The site poses a mixed chemical problem. Greasy side chains lie beside glutamines, histidines and charged groups, so a binder must bury the first without leaving the others unsatisfied. The target is a bacterial SAM-dependent methyltransferase, or possibly one domain of it, and the binder is a nanobody, a single antibody domain that reaches its target mainly through three loops, CDR1 to CDR3. All structures and binding effects here are computed, not measured, and could be wrong.

Target sequence: MPTSPKVKRQLLHILSHNEIQGTIYELGSGWGTLAFALAQRFPKCRIIAYENSLVPYIYSQIYKLVIKTENLHIKQENFFNAPLSKADVIVCYLSPNIMACLQPKLESELRQGTLVLTNTFALPSWIPQQTVEVEDLYGTKIYIYLNQNKI

Starting nanobody: EVQLVESGGGLVQPGGSLRLSCAASGVTFSPNIMGWFRQAPGKGREFVATHQIKGGSTRTNYADSVKGRFTISRDNAGNSVYLQMNSLRAEDTAVYYCLFFAIYSSEGPVVYRYWGQGTQVTVSS

Predicted starting complex, target first:
Amino acid sequence: MPTSPKVKRQLLHILSHNEIQGTIYELGSGWGTLAFALAQRFPKCRIIAYENSLVPYIYSQIYKLVIKTENLHIKQENFFNAPLSKADVIVCYLSPNIMACLQPKLESELRQGTLVLTNTFALPSWIPQQTVEVEDLYGTKIYIYLNQNKI
Amino acid sequence: EVQLVESGGGLVQPGGSLRLSCAASGVTFSPNIMGWFRQAPGKGREFVATHQIKGGSTRTNYADSVKGRFTISRDNAGNSVYLQMNSLRAEDTAVYYCLFFAIYSSEGPVVYRYWGQGTQVTVSS
Repeated sequence: MPTSPKVKRQLLHILSHNEIQGTIYELGSGWGTLAFALAQRFPKCRIIAYENSLVPYIYSQIYKLVIKTENLHIKQENFFNAPLSKADVIVCYLSPNIMACLQPKLESELRQGTLVLTNTFALPSWIPQQTVEVEDLYGTKIYIYLNQNKI
Repeated sequence: EVQLVESGGGLVQPGGSLRLSCAASGVTFSPNIMGWFRQAPGKGREFVATHQIKGGSTRTNYADSVKGRFTISRDNAGNSVYLQMNSLRAEDTAVYYCLFFAIYSSEGPVVYRYWGQGTQVTVSS
């Protein structure tokens, strides 16, 4: 499901004063709505977006040619098979079952100090630094995590 | 704009001690987390220690490799963090980076995450 406009604005606001000098990963980018917004808002960052579904992937690649976002890289790949160790920020909107499977991968692969923002669904056993409620009809929650796992 | 000023690095013999300092300026609020991470040549950045303030409580966390040897502390204002490093070993040689992390804003939460420029710690005979 694509990121709603209100949730998108909130995610961009949460990151608005973050001096990101590296790479933002979006896991499950769908049609690219958030990925393109991230690339435009943070032109000095590399945005890497993973989308396994063919039709959304093709649409987003065509749209990338129109918008000319040189810092955005959209990859047709299952992100469970992709290395996450270079991420400075992770953003995702994934179902509870997928979030449960993602958590061990983040624990084993994320660089220490990586920021993780999740839309709607939490990592099951991670404690967020803060939970943000979006002013929409559903009271959508965004969970903010800082990866501090020991090696 | 947040600025982090790190100090206290240097060359020391094995078994020696150093005290790292990091002062944050350019903000009017205290960070939730301040801490230290390090990066040895050819390796990724690794966690050393964090000092977290949440709901009036404090929590410190240490990497297993430094427990019992390193002590993190923060000043009363919360904008400076210190790392006392005792019983230093050659494997502690790295660039040590200060982390500043906060979620603050009067008009909805904004993440502030900043890294210092780093201070070199070299443990060699």

Numbers run sequentially along each chain, so they don't match standard antibody numbering. On the target, Leu115, Val132, Ile144 and Leu146 offer apolar surface, Gln129 and Gln130 sit among them, and His13 and His17 lie toward one side. Asp88 carries negative charge; Arg111 and Lys150 carry positive charge. In the starting model, the binder's long CDR3 does most of the work: Phe101 and Ile103 cover the strands, while Val110, Val111 and Tyr112 meet the histidine side. This design is the first current lead.

## Step 1: Phe101 to Leu, Glu107 to Arg

Both substitutions fall in CDR3. Phe101 packs against the target's Leu115, Gln129 and Leu146, while Glu107 makes a hydrogen bond to His13 through its backbone.

Flag on this pair: possible affinity loss, by prediction. The current lead stays. Leu101 keeps only Leu146, whereas Arg107 retains the backbone bond. A likely reason is that leucine, smaller and without an aromatic ring, covers less of the surface, though the pair was tested together.

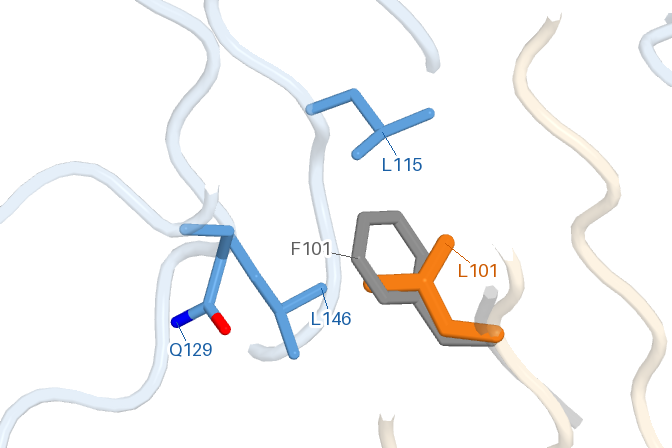
Close-up of Phe101 to Leu, with the old side chain in gray, the new one in orange and the target's Leu115, Gln129 and Leu146 in blue. In every panel, a dashed line is a polar contact in that particular model; the text goes by what most predictions agree on, which may be fewer bonds.

## Step 2: Pro109 to Val, Val110 to Thr

These neighbors sit further along CDR3. Pro109 packs on the target's Val132, and Val110 packs on His13 and His17.

Modeling suggests that, upon this double substitution, the binder retains its affinity for the target. The current lead is kept, so neither change is carried forward. Val109 and Thr110 hold the same contacts as their predecessors. Elsewhere, binder Arg113 gains a salt bridge with Asp88, while Ile103 loses its packing on Ile144. Threonine is close to valine in size, which may be why position 110 tolerates it.

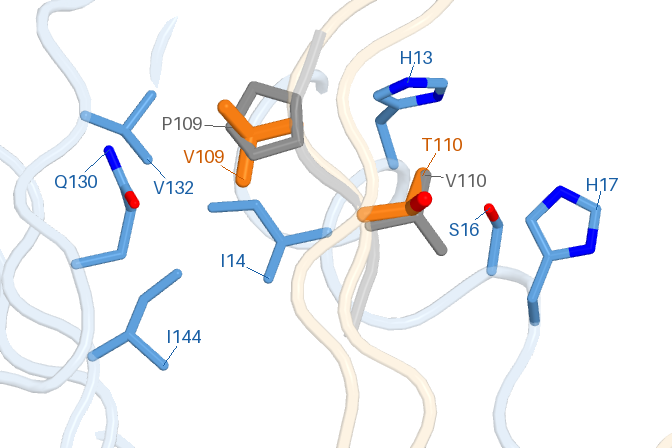
Close-up of Pro109 to Val and Val110 to Thr, near the target's His13, His17 and Val132.

## Step 3: Leu99 to Val, Val111 to Met

Leu99, early in CDR3, only grazes the target's Leu146. Val111 is far more engaged: it pairs backbone to backbone with Ile14 and packs on Ile14, Leu115 and Ile144.

The variant's affinity probably sinks far below that of the current lead, which stays in place. The model gives no trustworthy pose, so there are no new contacts to read. Methionine is longer than valine and may not fit the space at 111, but the paired change at 99 leaves this unproven.

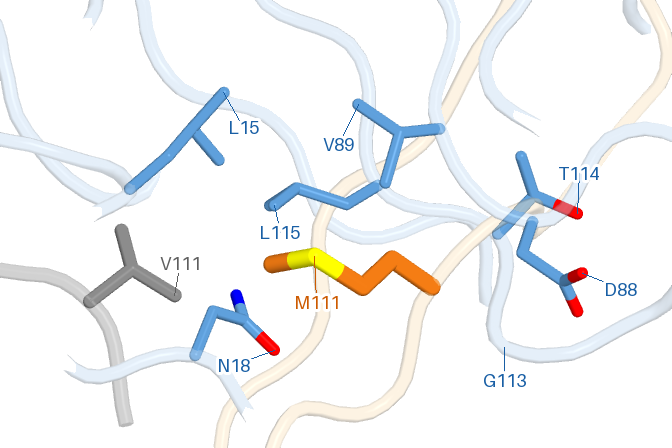
Close-up of Val111 to Met, laid onto the earlier design's pose, with the target's Asn18, Val89 and Leu115 among the residues drawn.

## Step 4: Val110 to Ser, Tyr112 to Arg

Both CDR3 residues face the histidine side. Val110 packs on His13 and His17, and Tyr112 packs on His17.

Evaluated computationally, this binder is expected to bind more weakly than the current lead, which remains unchanged. Ser110 makes only slight contact with His13, Ile14 and His17, while Arg112 still packs on His17. Nearby, Val111 trades its backbone pairing with Ile14 for a backbone bond to Asn18, and Ile103 loses Gln129 and Ile144. Serine's small, polar side chain probably covers the site less well than valine's.

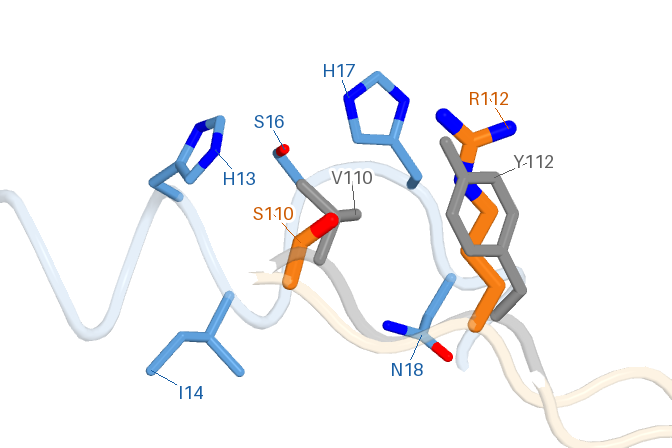
Close-up of Val110 to Ser and Tyr112 to Arg, near the target's His13, Ile14 and His17.

## Step 5: Gln52 to Arg, Arg113 to Trp

Gln52, in CDR2, hydrogen-bonds to the target's Gln129. Arg113, late in CDR3, uses its side chain to hydrogen-bond to the backbone of Asp88 and Gly113.

Flag on this pair: possible affinity gain, by prediction. Both substitutions are carried forward in a new current lead. Arg52 keeps the bond to Gln129. Trp113 packs on Asp88, Val89 and Leu115, keeps a side-chain bond to the backbone of Gly113, and adds a bond from its own backbone to Asn18. Tryptophan's large aromatic surface plausibly helps, although the two changes aren't separated.

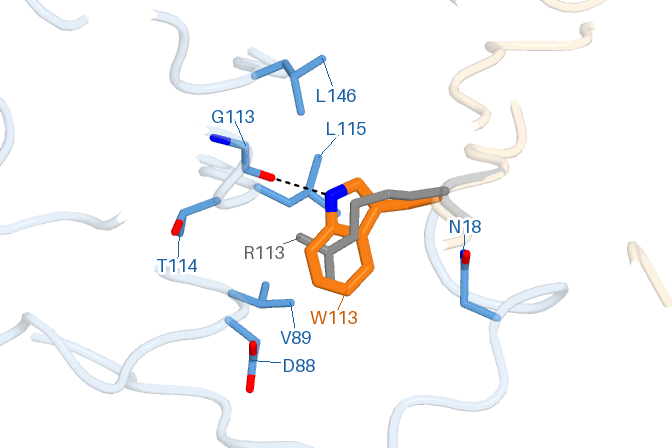
Close-up of Arg113 to Trp, with the target's Asn18, Asp88, Val89, Gly113 and Leu115 among the residues drawn.

## Step 6: Arg52 to Lys, Phe101 to Val

In the current lead, Arg52 hydrogen-bonds to Gln129, and Phe101 packs on Gln129 and Leu146.

Modeling suggests that, upon this double substitution, the binder loses much of its affinity for the target. The current lead stands. With no reliable pose, the fate of these contacts is unknown. Valine is much smaller than phenylalanine and would probably leave part of the apolar surface uncovered; the share due to Lys52 can't be judged.

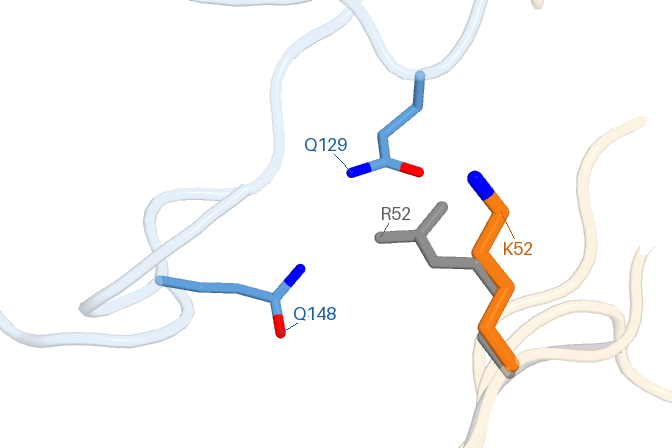
Close-up of Arg52 to Lys, laid onto the earlier design's pose, with the target's Gln129 and Gln148.

## Step 7: Ile103 to Thr, Tyr112 to Arg

Ile103, in the middle of CDR3, packs on Gln129, Gln130 and Ile144. Tyr112 packs on His17.

The variant's affinity probably drops far below that of the current lead, which is retained. Again the model offers no dependable pose. Threonine is smaller and more polar than isoleucine, so it likely suits the apolar contact with Ile144 less well, but Arg112 may also contribute.

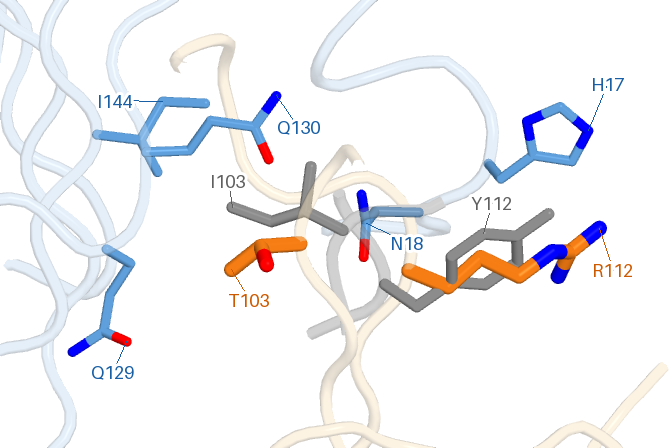
Close-up of Ile103 to Thr and Tyr112 to Arg, laid onto the earlier design's pose, near the target's His17, Gln129, Gln130 and Ile144.

## Step 8: Thr50 to Ser, Ser106 to Asp

Thr50, in CDR2, makes only marginal contact with Gln148. Ser106, in CDR3, has no steady contact with the target.

Evaluated computationally, this binder is expected to bind more strongly than the current lead, and it becomes the new one with both substitutions. Yet Ser50 only brushes Lys150 and Ile151, and Asp106 touches nothing steadily. The added packing comes from neighbors: Ile33 and Phe37 on Ile151, and Phe47 on Gln148. The direct contacts of the changed residues don't explain the gain.

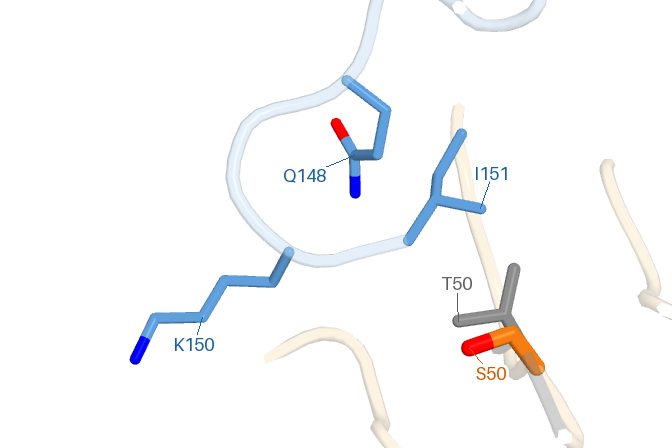
Close-up of Thr50 to Ser, near the target's Gln148, Lys150 and Ile151.

## Step 9: Ser105 to Asp, Pro109 to Val

Ser105, in CDR3, has no steady target contact. Pro109 packs on Val132, and its change to valine returns here in a different background.

Flag on this pair: possible affinity gain, by prediction. Both substitutions enter the new current lead. Asp105 still makes no steady contact, and Val109 keeps Val132. The notable change is at Asp106, already present, which now bonds to His13 through its backbone and also hydrogen-bonds to His17. An acidic group beside a histidine is plausibly favorable, but which substitution brings this about is unclear.

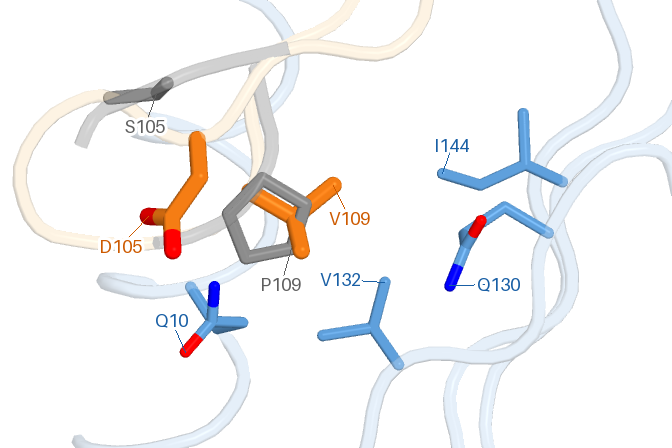
Close-up of Ser105 to Asp and Pro109 to Val, with the target's Gln10, Gln130, Val132 and Ile144.

## Step 10: Phe101 to Leu, Val109 to Ile

Phe101 packs on Gln129 and Leu146; Val109 packs on Val132.

Modeling suggests that, upon this double substitution, the binder loses much of its affinity for the target. The current lead is unchanged. No pose is reliable enough to show new contacts. The loss of phenylalanine's aromatic bulk is a reasonable suspect, though isoleucine at 109 could share the blame.

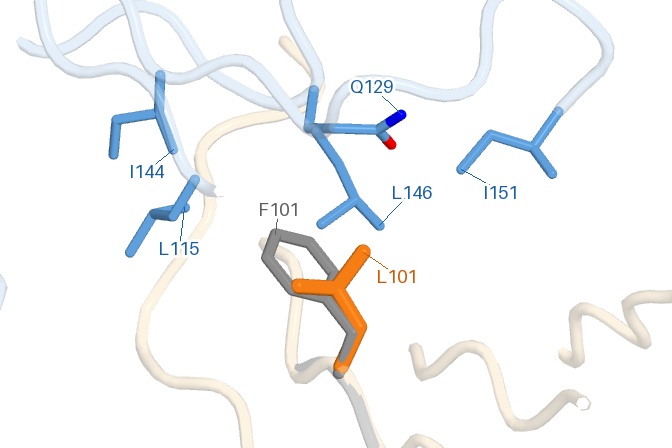
Close-up of Phe101 to Leu, laid onto the earlier design's pose, with the target's Gln129, Ile144 and Leu146 among the residues drawn.

## Step 11: Ser50 to Leu, Tyr112 to Thr

Ser50 lightly touches Ile151. Tyr112 now both packs on His17 and hydrogen-bonds to it.

The variant's affinity probably falls far below that of the current lead, which stays. The model finds no convincing pose. Threonine lacks tyrosine's aromatic ring and likely covers His17 poorly, but the effect of Leu50 isn't separated.

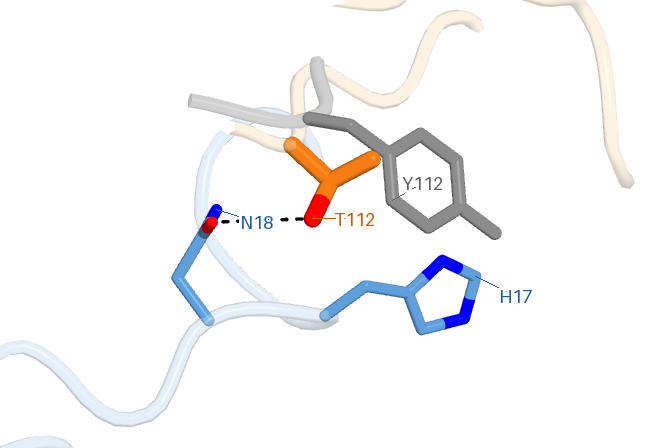
Close-up of Tyr112 to Thr, near the target's His17 and Asn18.

## Step 12: Val110 to Ile, Trp113 to Leu

Val110 packs on His13 and His17. Trp113 packs on Asp88, Val89 and Leu115, bonds to Asn18 through its backbone, and reaches the backbone of Gly113 with its side chain.

Evaluated computationally, this binder is expected to bind far more weakly than the current lead, which is kept. Ile110 holds both histidines. Leu113 keeps the backbone bond to Asn18 but packs only on Leu146. Leucine has neither tryptophan's aromatic surface nor its capacity to hydrogen-bond, a likely contributor to the loss.

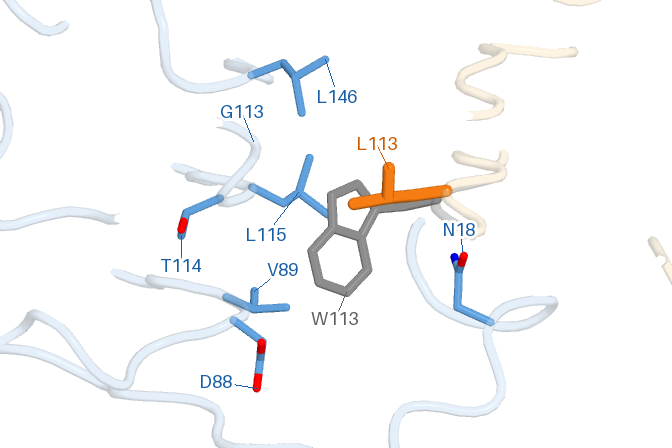
Close-up of Trp113 to Leu, with the target's Asn18, Asp88, Val89, Leu115 and Leu146 among the residues drawn.

## Step 13: Ser50 to Gly, Phe101 to Leu

Ser50 barely meets Ile151, while Phe101 packs on Gln129 and Leu146.

Flag on this pair: possible large affinity loss, by prediction. The current lead remains. The absence of a trustworthy pose hides any new contacts. Leucine's smaller, non-aromatic side chain is again a plausible cause, with glycine's contribution unresolved.

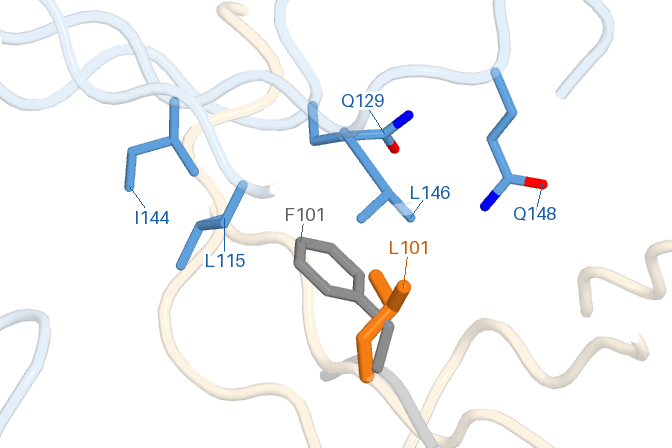
Close-up of Phe101 to Leu, laid onto the earlier design's pose, with the target's Leu115, Gln129, Ile144, Leu146 and Gln148.

## Step 14: Gly108 to Met, Val111 to Thr

Gly108 bonds to His13 through its backbone. Val111 makes backbone bonds to Ile14 and Asn18 and packs on Ile14, Leu115 and Ile144.

Modeling suggests that, upon this double substitution, the binder loses much of its affinity for the target. The current lead holds. No dependable pose emerges. Threonine brings a polar group to an apolar setting, which may hurt, but methionine's added bulk at 108 is tested at the same time.

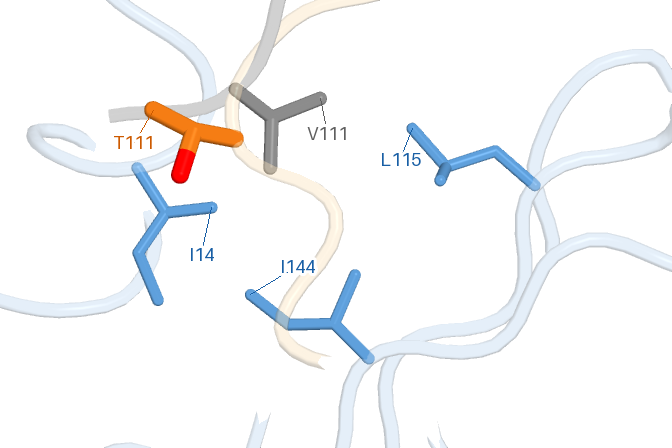
Close-up of Val111 to Thr, laid onto the earlier design's pose, near the target's Ile14, Leu115 and Ile144.

## Step 15: Ser50 to Tyr, Asp106 to Leu

Ser50 lightly touches Ile151. Asp106 bonds to His13 through its backbone, and it hydrogen-bonds to and packs on His17.

The variant's affinity probably sinks below that of the current lead, which is unchanged. Tyr50 gains packing on Gln148 and Ile151, but Leu106 keeps only the backbone bond to His13, and Arg52 loses Gln129. Leucine can't replace aspartate's side-chain hydrogen bond, a plausible part of the loss.

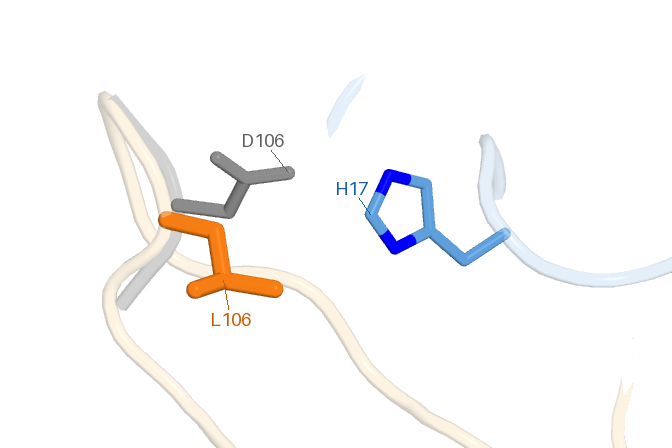
Close-up of Asp106 to Leu, near the target's His17.

## The final design

The best design is the lead from step 9. It carries Ser50, Arg52, Asp105, Asp106, Val109 and Trp113, and its predicted affinity is far better than the starting design's.

Final nanobody: EVQLVESGGGLVQPGGSLRLSCAASGVTFSPNIMGWFRQAPGKGREFVASHRIKGGSTRTNYADSVKGRFTISRDNAGNSVYLQMNSLRAEDTAVYYCLFFAIYDDEGVVVYWYWGQGTQVTVSS

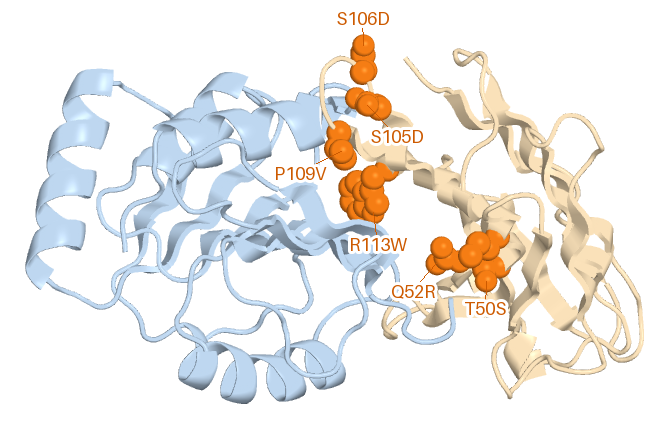
The whole final complex, with the target in pale blue, the binder in pale orange and the side chains that differ from the start as orange spheres.

## What this target wants from a binder

The predictions favor a CDR3 that carries most of the interface. At 101, they favor phenylalanine over Gln129 and Leu146: every leucine or valine variant ranks lower, though always with a partner change. Position 103 appears to want an apolar side chain such as isoleucine, and 111 a valine; the evidence against threonine at either, or methionine at 111, also comes from pairs.

Facing His13 and His17, position 110 accepts valine and seems to tolerate threonine, while serine loses contact. Tyrosine is favored at 112, and aspartate at 106 can engage His17. At 113, tryptophan is the best-supported choice for covering Asp88, Val89 and Leu115, while 109 needs only a modest apolar residue against Val132.

In CDR2, arginine at 52 can bond to Gln129, and small serine at 50 fares better than the larger or smaller residues tried, again only in pairs. The main things to avoid are shrinking the aromatic contacts, placing polar groups against the apolar strands, and assuming that extra contact at one position makes up for bonds lost at another.